This chapter section concerns an acetyltransferase family protein from Carnobacterium, of which the sequence below may be a single domain.

Target sequence: MGIEIRLNQVEDYVGLMEIENSVWNDENTPFVHVYENVIEYQLRYPVGSMLVAVDGKEVLGLVNFNNPSPLAAHSETWLLGIGVASQAQGRGVGQKLLEALKAKAREEGIHKLSLRVMGTNIGAQRFYLRNGFEIEGNLKEEFKIGDKYVDDIFMGIIL

Starting binder: DEKLSEKEAKVLLEAFDILPDSITQDQFLTPIEVLKAAGELSDSISTKAAIRLYKAHKQGKDAFEKELERLKKR

Modelled complex:
């Protein structure tokens, strides 16, 4: 059974919400949000707004993307975020999602992919570096999370 | 036929409270499809019935409960 990458559909939302509620913590995001209503999630992430990795009916991972702001000058940049279910780790899901997003971005005339990653999230930083992203900035101690300060790291790739 | 359980009525009411006032009738269909796909609404509940409940919800509690009673009876 193979992993398929496609745009999200109405049947994906339970699985997508479960991933979103389970993958974020104090070490990889400055804000943990728990969705309890599938409509709240669907309104934030409309049908067709994400790429998802599926194996049959099981949702394994997601990548969301959007322009960083409504400015016309931002129209050729996408800000992205990737989430992969814990049981799907080690199967190349994040890699497949990112390659599909790069292809979609090129088809749609997007010049740059960008993202923010917390300084404590070493694994994600390594993943993006291996995939051609470069560190473009580091905002030192930008977040206070509990009793510690965490850097806000900006990464990007020119397509 | 179309029967709406008390559990399903709660689900619809919670969803209606989340939906923005600006949502169009066409945009309303997707939330209903998502709820059905999630197993929170029966596939037997028609989109027409759901739209009627939503319109009644916007009119107020009395209108909503009146329309809900119609769906419970048949």
């Amino acid at each position: 059974m193979g992993i398929e990458i496609r745009l999200n559909q109405v049947e994906d939302y339970v699985g997508l919400m479960e991933i979103e509620n389970s993958v974020w913590n104090d070490e990889n995001t400055p804000f943990v949000h728990v969705y309890e209503n599938v409509i709240e999630y669907q309104l934030r992430y409309p049908v067709g707004s994400m790429l998802v990795a599926v194996d049959g009916k099981e949702v394994l991972g997601l990548v969301n993307f959007n322009n960083p702001s409504p400015l016309a000058a931002h129209s050729e940049t996408w800000l992205l975020g990737i989430g992969v279910a814990s049981q799907a780790q080690g199967r190349g899901v994040g890699q497949k999602l990112l390659e599909a997003l790069k292809a979609k971005a090129r088809e749609e005339g997007i010049h740059k992919l960008s993202l923010r990653v917390m300084g404590t999230n070493i694994g994600a930083q390594r993943f993006y570096l291996r995939n051609g992203f470069e560190i473009e900035g580091n905002l030192k101690e930008e977040f206070k999370i509990g009793d510690k300060y965490v850097d806000d790291i900006f990464m990007g790739i020119i397509l | 036929d179309e029967k709406l359980s008390e559990k399903e009525a709660k689900v619809l009411l919670e969803a209606f409270d989340i939906l923005p006032d600006s949502i169009t009738q066409d945009q309303f269909l997707t939330p209903i499809e998502v709820l059905k796909a999630a197993g929170e609404l029966s596939d037997s509940i028609s989109t027409k019935a759901a739209i009627r409940l939503y319109k009644a919800h916007k009119q107020g509690k009395d209108a909503f409960e009146k329309e809900l009673e119609r769906l419970k009876k048949r």

All structures and all effects on binding described here were computed by a model; none was measured.

## Variant 1: Leu35Lys

The starting design served as the first current lead. Its Leu35, on the second helix of the binder, packed against Ile39 of the target. The change replaced this nonpolar side chain with a long, positively charged one. With the current lead as the baseline, Leu35Lys was predicted to lower affinity for the target by a large margin, and the lead was retained. The model did not settle on a reliable placement for Lys35, so its new contacts could not be read. A likely reason is that a charged group gains nothing from a nonpolar partner such as Ile39 and pays a cost for losing water.

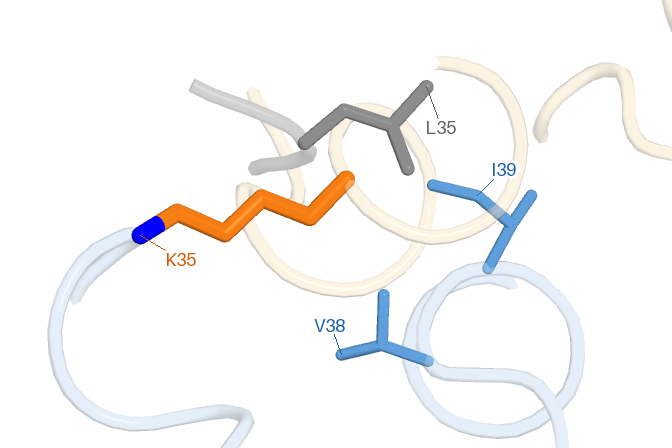
Leu35Lys laid onto the earlier design's pose, with the old side chain in gray, the new one in orange, and target residues Val38 and Ile39 in blue. Only one of the repeated predictions is pictured each time, with dashes for its possible hydrogen bonds; the discussion ignores those that don't recur across predictions.

## Variant 2: Ile18Asn

Ile18 lay on the first helix of the binder and rested against Asn37 of the target. The change put an asparagine opposite an asparagine, exchanging a greasy side chain for a smaller, polar amide. The predicted affinity of the Ile18Asn variant decreased, and the change was not carried forward. No trustworthy position emerged for Asn18, so whether the two amides met remained unknown. The result suggests that the nonpolar bulk of isoleucine was worth more here than an added polar group, even beside a polar target residue.

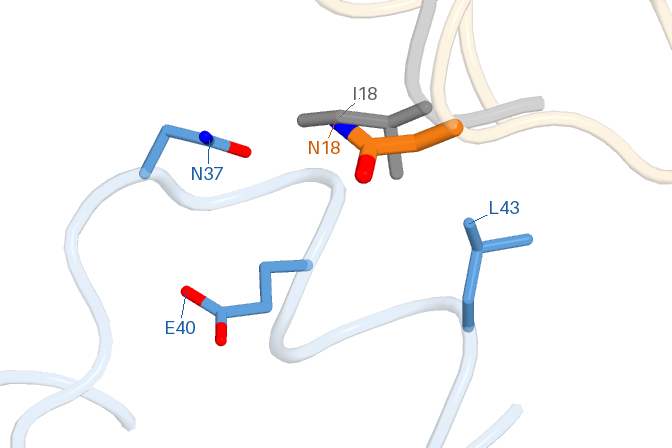
Ile18Asn, shown with target residues Asn37, Glu40 and Leu43.

## Variant 3: Val34Ala

Val34, on the second helix, was the most widely connected residue of the binder. It touched Val10, Tyr13, Val38, Ile39 and Gln42 of the target. The change to alanine kept the position nonpolar but removed most of the side chain. For Val34Ala, the model expected binding to fall steeply, and the current lead stood. The placement of Ala34 was too uncertain for its contacts to be listed. The probable cause is lost volume: alanine is too small to fill the space that valine had occupied among so many neighbors.

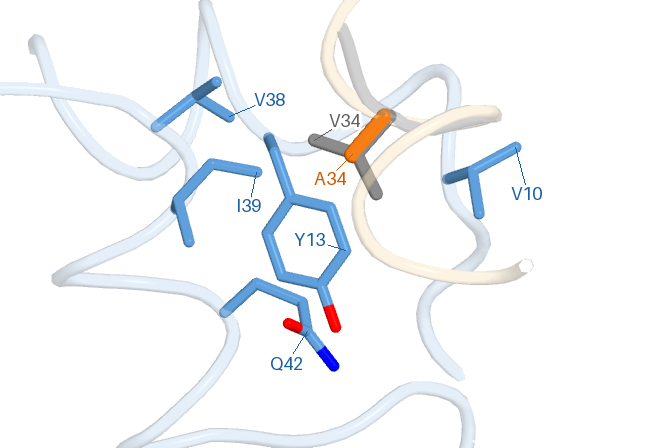
Val34Ala, shown with target residues Val10, Tyr13, Val38, Ile39 and Gln42.

## Variant 4: Leu19Phe with Pro31Lys

Two changes were made together. Leu19, in the loop after the first helix, packed against Leu43 of the target, and it became the larger, aromatic phenylalanine. Pro31, on the second helix, lay on Ile39 of the target, and it became a positively charged lysine. With both changes applied to the binder, binding was predicted to go down, and neither was kept. The model was unsure of the position of both new side chains. The charge brought toward Ile39 is a plausible source of the loss, but the pair was not separated, so the share of each change is unknown.

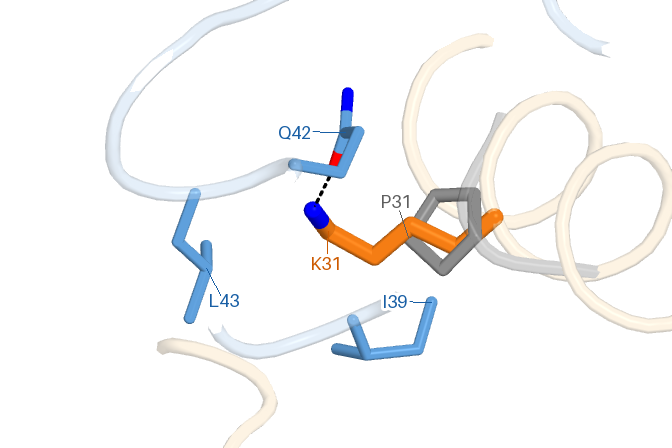
The Pro31Lys change from this pair, shown with target residues Ile39, Gln42 and Leu43.

## Variant 5: Glu40Leu

Glu40 of the binder, not to be confused with Glu40 of the target, sat in the loop after the second helix and made only a marginal contact with Val38 of the target. The change replaced its negative charge with a nonpolar side chain of similar length. Compared with the current lead, the Glu40Leu variant was predicted to have higher affinity, and it became the new lead. Leu40 still grazed Val38 and no more, while Pro20 of the binder now packed against Leu43 of the target. One reading is that leucine suits a nonpolar neighbor better than a charged carboxylate does, although so light a contact explains the gain only in part.

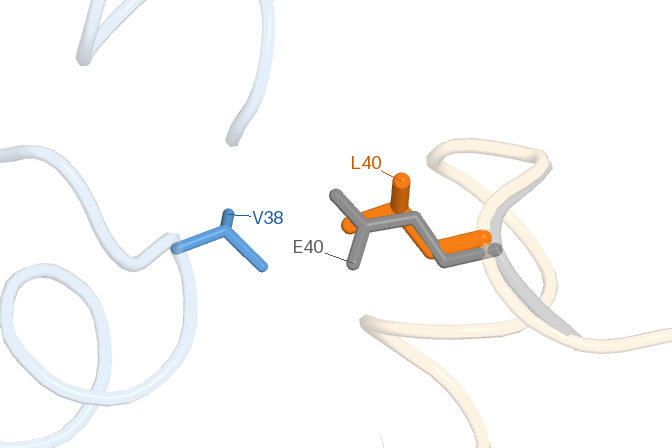
Glu40Leu, shown with target residue Val38.

## Variant 6: Leu19Gln with Pro20Ser

This variant changed two adjacent loop residues of the binder, both of which packed against Leu43 of the target in the current lead. Leu19 became glutamine and Pro20 became serine, so two nonpolar side chains gave way to two polar ones. With the current lead as the baseline, the pair was predicted to lower affinity strongly, and the lead was unchanged. Neither Gln19 nor Ser20 was placed with any confidence. The loss probably reflects polar groups facing a leucine that offers them no hydrogen-bonding side chain, but the variant does not show which of the two changes mattered more.

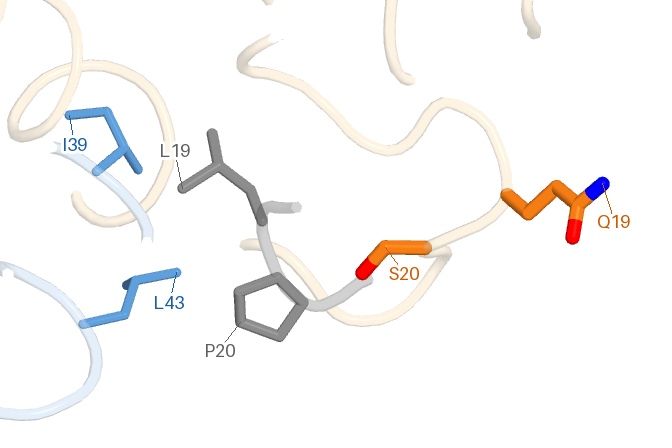
Leu19Gln and Pro20Ser laid onto the earlier design's pose, with target residues Ile39 and Leu43.

## Variant 7: Leu35Phe

Leu35 was changed again, this time to phenylalanine. In the current lead it still packed against Ile39 of the target from the second helix. Unlike lysine, phenylalanine keeps the position nonpolar, but it is bulkier and carries a rigid aromatic ring. The predicted affinity of the Leu35Phe variant decreased greatly, and the change was dropped. The model gave no dependable placement for Phe35. Since the nonpolar character was preserved, the likelier problem is size or shape, with the ring too large for the space that leucine had filled.

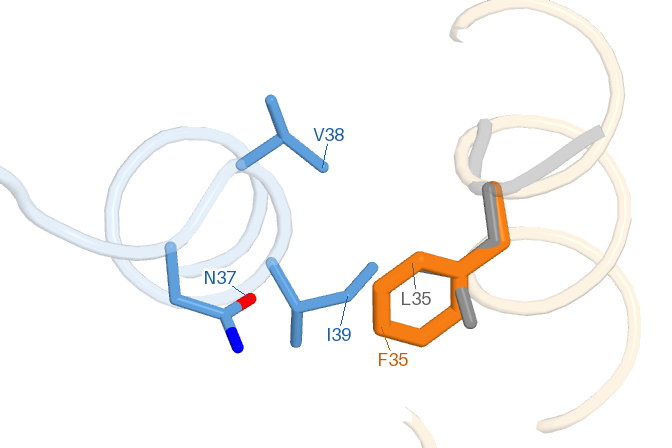
Leu35Phe, shown with target residues Asn37, Val38 and Ile39.

## Variant 8: Leu35Gln

The next change at the same position was to glutamine, which is close to leucine in size but ends in a polar, uncharged amide. The leucine it replaced packed against Ile39 of the target. For Leu35Gln, the model expected binding to fall by a wide margin, and the current lead remained in place. Gln35 could not be positioned reliably. With size nearly constant and no charge introduced, polarity is the most likely reason: an amide has little to gain beside an isoleucine.

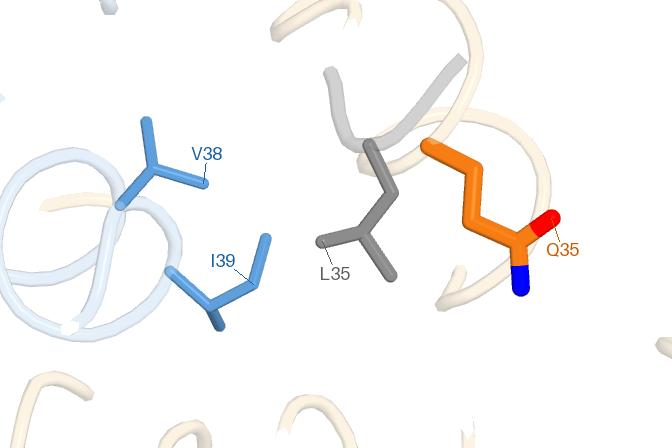
Leu35Gln laid onto the earlier design's pose, with target residues Val38 and Ile39.

## Variant 9: Ala15Val with Ile45Phe

Two distant changes were combined. Ala15, on the first helix of the binder, packed against Ile39 of the target, and it became the slightly larger valine. Ile45, in the loop after the second helix, had no lasting contact with the target, and it became phenylalanine. With both changes applied, binding was predicted to go up, and the double variant became the new lead. Val15 kept its hold on Ile39, and Ile18 of the binder now reached Ile39 as well. Phe45 still made no steady contact. Added nonpolar volume near Ile39 may have contributed, but the two changes were never tested apart.

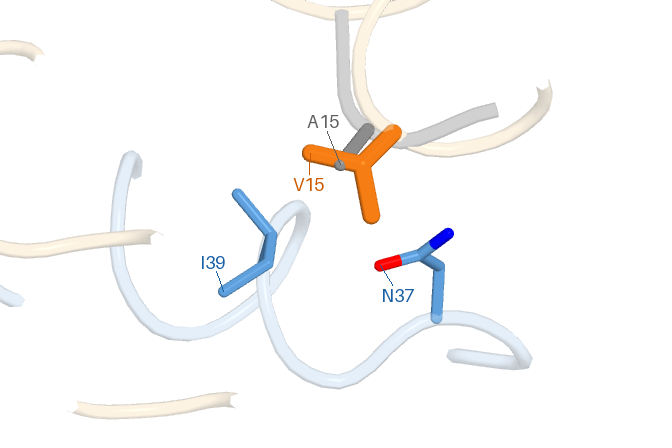
The Ala15Val change from this pair, shown with target residues Asn37 and Ile39.

## Variant 10: Val34Ile

Val34 of the current lead touched Val10, Tyr13, Val38 and Ile39 of the target. Where alanine had made this side chain smaller, the change to isoleucine made it larger by one carbon, with the same branched, nonpolar character. Compared with the current lead, the Val34Ile variant was predicted to have lower affinity, and it was set aside. Ile34 kept all four contacts and added one with Gln42, so the contact list does not account for the loss. A tight fit around valine, with little room for extra volume, is a reasonable inference.

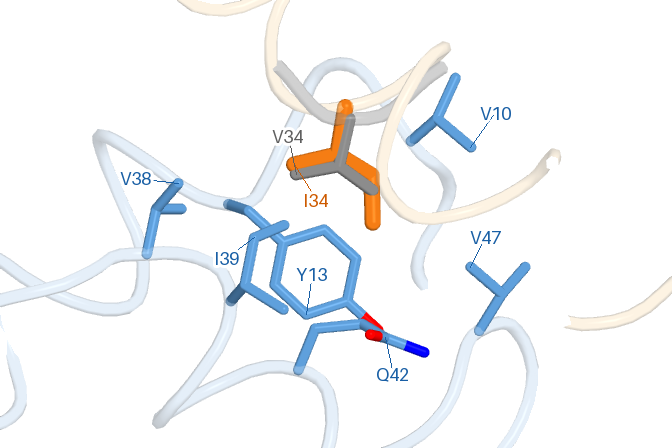
Val34Ile, shown with target residues Val10, Tyr13, Val38, Ile39, Gln42 and Val47.

## Variant 11: Pro31Glu

Pro31, on the second helix, still packed against Ile39 of the target. The change to glutamate introduced a negative charge where the earlier lysine had introduced a positive one, this time with no second change alongside it. With the current lead as the baseline, Pro31Glu was predicted to lower affinity markedly, and Pro31 was retained. The position of Glu31 was not resolved with confidence. The likely reason is again the poor match between a charged side chain and nonpolar Ile39.

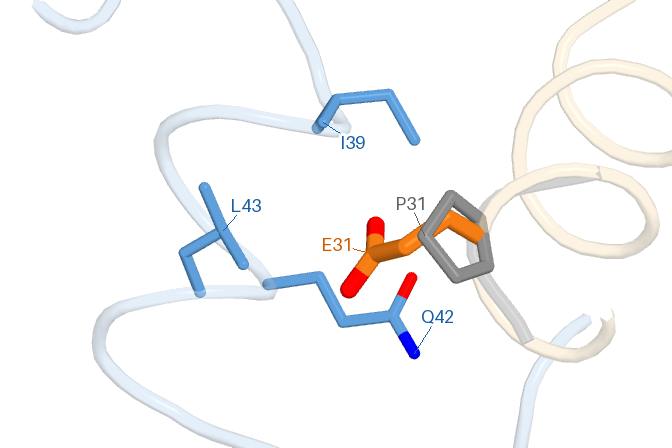
Pro31Glu, shown with target residues Ile39, Gln42 and Leu43.

## Variant 12: Val15Phe

Val15, introduced with the current lead, packed against Ile39 of the target from the first helix. The change to phenylalanine enlarged the side chain further and made it aromatic. The predicted affinity of the Val15Phe variant decreased by a large margin, and valine stayed. Phe15 still lay against Ile39, and Val34 gained a contact with Gln42. However, Ile18 lost Asn37 and Pro20 lost Leu43. The bulk of the ring probably disturbed the fit of neighboring residues, which would outweigh the contact it preserved.

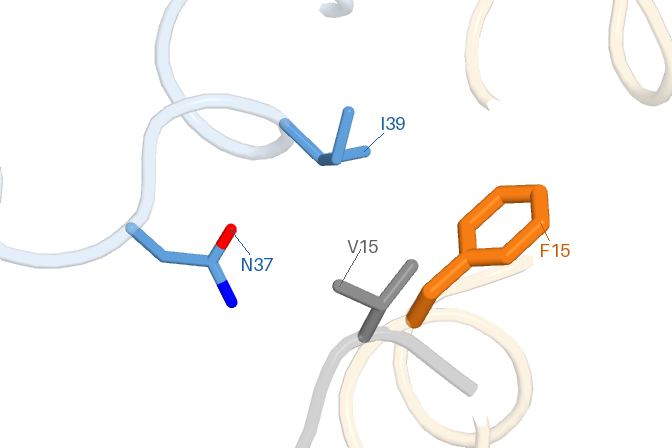
Val15Phe, shown with target residues Asn37 and Ile39.

## Variant 13: Pro31Val

The next change at position 31 kept the side chain nonpolar. Pro31, which packed against Ile39 of the target, became valine, a branched residue without the ring of proline. For Pro31Val, the model expected binding to rise, and this variant became the new lead. Val31 held the same contact with Ile39, while Val34 of the binder now also touched Gln42 of the target. Valine evidently preserved the nonpolar match with Ile39, but the contacts alone do not show why it should surpass proline.

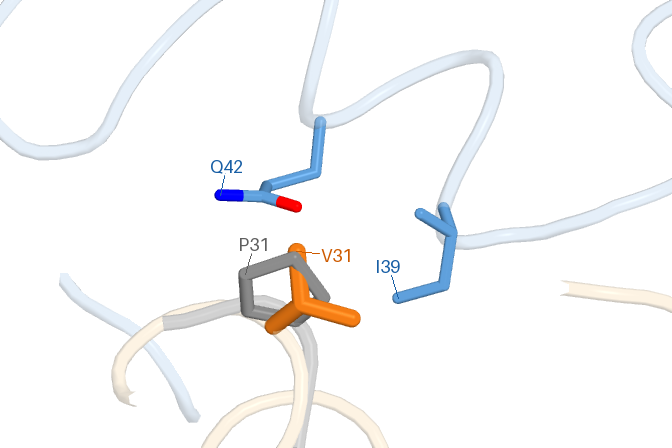
Pro31Val, shown with target residues Ile39 and Gln42.

## Variant 14: Leu19Ile

In the current lead, Leu19 made only slight contact with Ile39 and Leu43 of the target from its loop. The change to isoleucine altered the branching of the side chain but not its size or its nonpolar nature. If Leu19Ile were applied to the binder, binding was predicted to stay flat, so the current lead was kept. Ile19 grazed the same two target residues. So conservative a change at a lightly engaged position would be expected to matter little.

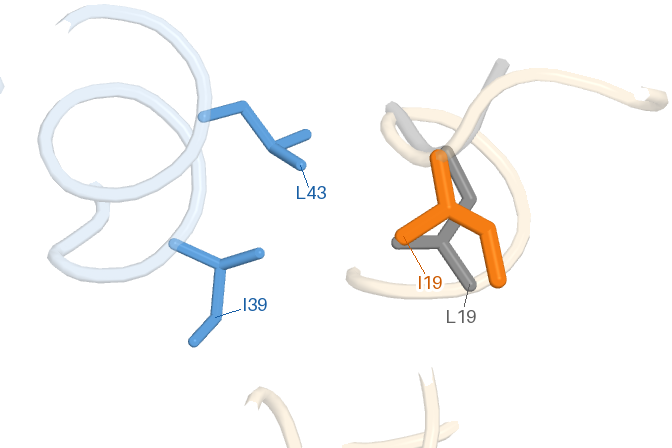
Leu19Ile, shown with target residues Ile39 and Leu43.

## Variant 15: Pro20Lys with Leu35Ile

This variant joined a loop change to a helix change. Pro20 packed against Leu43 of the target and became a charged lysine. Leu35 packed against Ile39 and became isoleucine, which is equal in size but branched differently. Compared with the current lead, the double variant was predicted to have much lower affinity, and neither change was adopted. Lys20 made no steady contact with the target, whereas Ile35 still lay against Ile39. The lost contact at Leu43 points toward the lysine, but the isoleucine cannot be cleared without a separate test.

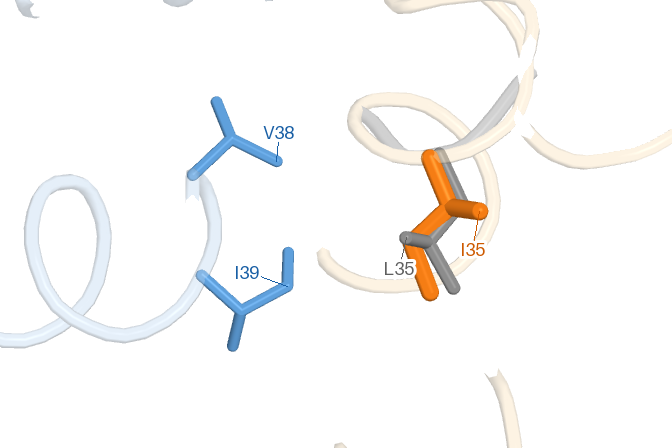
The Leu35Ile change from this pair, shown with target residues Val38 and Ile39.

## Variant 16: Leu13Ile with Val31His

Leu13, on the first helix, had no steady contact with the target and became isoleucine. Val31, on the second helix, packed against Ile39 and became histidine, a polar aromatic residue. With the current lead as the baseline, the pair was predicted to lower affinity heavily, and Val31 was kept. This happened although His31 touched Ile39, Gln42 and Leu43, formed a hydrogen bond with Gln42, and was accompanied by a new contact between Ile18 and Leu43. The cost of burying a polar ring may have exceeded these gains, though the part played by Ile13 is unknown.

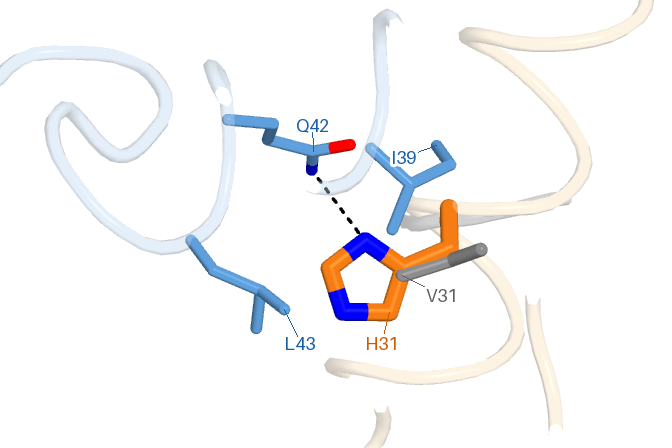
The Val31His change from this pair, shown with target residues Ile39, Gln42 and Leu43.

## Variant 17: Val34Phe

Val34 of the current lead touched Val10, Tyr13, Val38, Ile39 and Gln42 of the target. The change to phenylalanine added far more bulk than isoleucine had. The predicted affinity of the Val34Phe variant decreased sharply, and valine was retained. Phe34 met the same five target residues, but the whole binder shifted. Ile23 and Val31 gained Leu43, and Thr30 gained a hydrogen bond with Gln42. In exchange, Val15 and Leu35 lost Ile39, and Ala37 lost Glu11. The ring was probably too large to be accommodated without moving the helices.

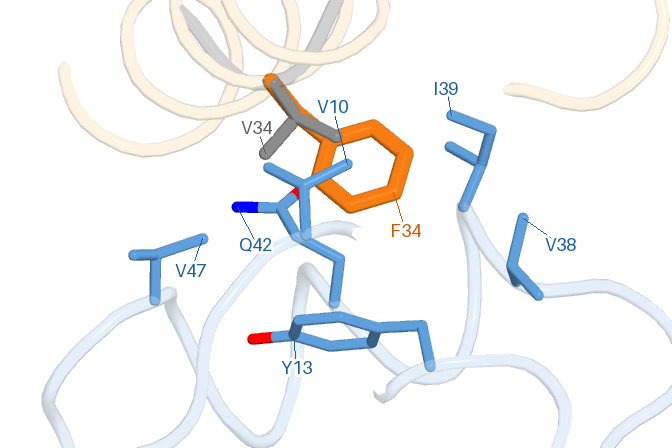
Val34Phe with the old binder laid onto the new pose, shown with target residues Val10, Tyr13, Val38, Ile39, Gln42 and Val47.

## The final design

The best design overall was the lead established by Pro31Val. It carried four changes from the starting binder: Ala15Val, Pro31Val, Glu40Leu and Ile45Phe. Its predicted affinity was far higher than that of the starting design, and the model was confident of its interface.

Final binder: DEKLSEKEAKVLLEVFDILPDSITQDQFLTVIEVLKAAGLLSDSFSTKAAIRLYKAHKQGKDAFEKELERLKKR

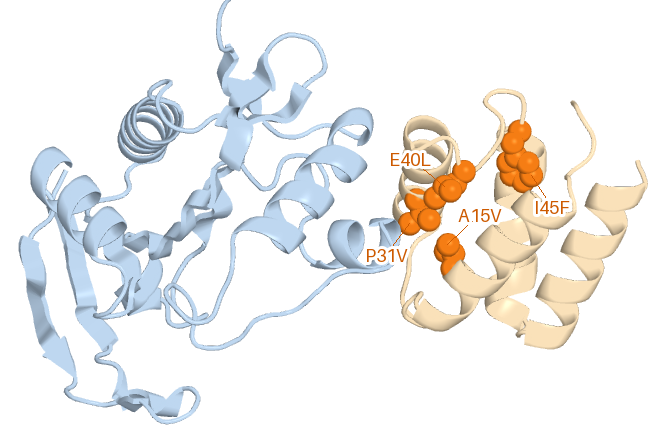
The whole final complex, with the target in pale blue, the binder in pale orange, and the side chains that differ from the start as orange spheres.

## What this target wants from a binder

The predictions favor a compact, nonpolar binder surface centered on Ile39 of the target. Val34 is the hub, and valine was preferred there over smaller alanine and over larger isoleucine and phenylalanine. Leu35 is similarly demanding: lysine, glutamine and phenylalanine were all predicted to be costly, while isoleucine was tested only beside another change. Position 31 favors a small nonpolar residue, with valine ahead of proline. Glutamate was unfavorable there, and lysine and histidine appeared only in losing pairs.

On the first helix, position 15 seems to accept valine but not phenylalanine, and Ile18 is preferred to asparagine. In the loop, Pro20 meets Leu43, and the pairs containing serine or lysine there suggest keeping it nonpolar. Position 19 tolerates leucine or isoleucine. At position 40, leucine was favored over glutamate. Ala37 touches Glu11 but was never varied, and the value of Phe45 remains unproven.

The main things to avoid are charged or polar groups facing Ile39 and Leu43, and aromatic bulk at positions 15, 34 and 35. More contacts did not guarantee a better prediction; keeping the fit of the two helices appeared to matter more.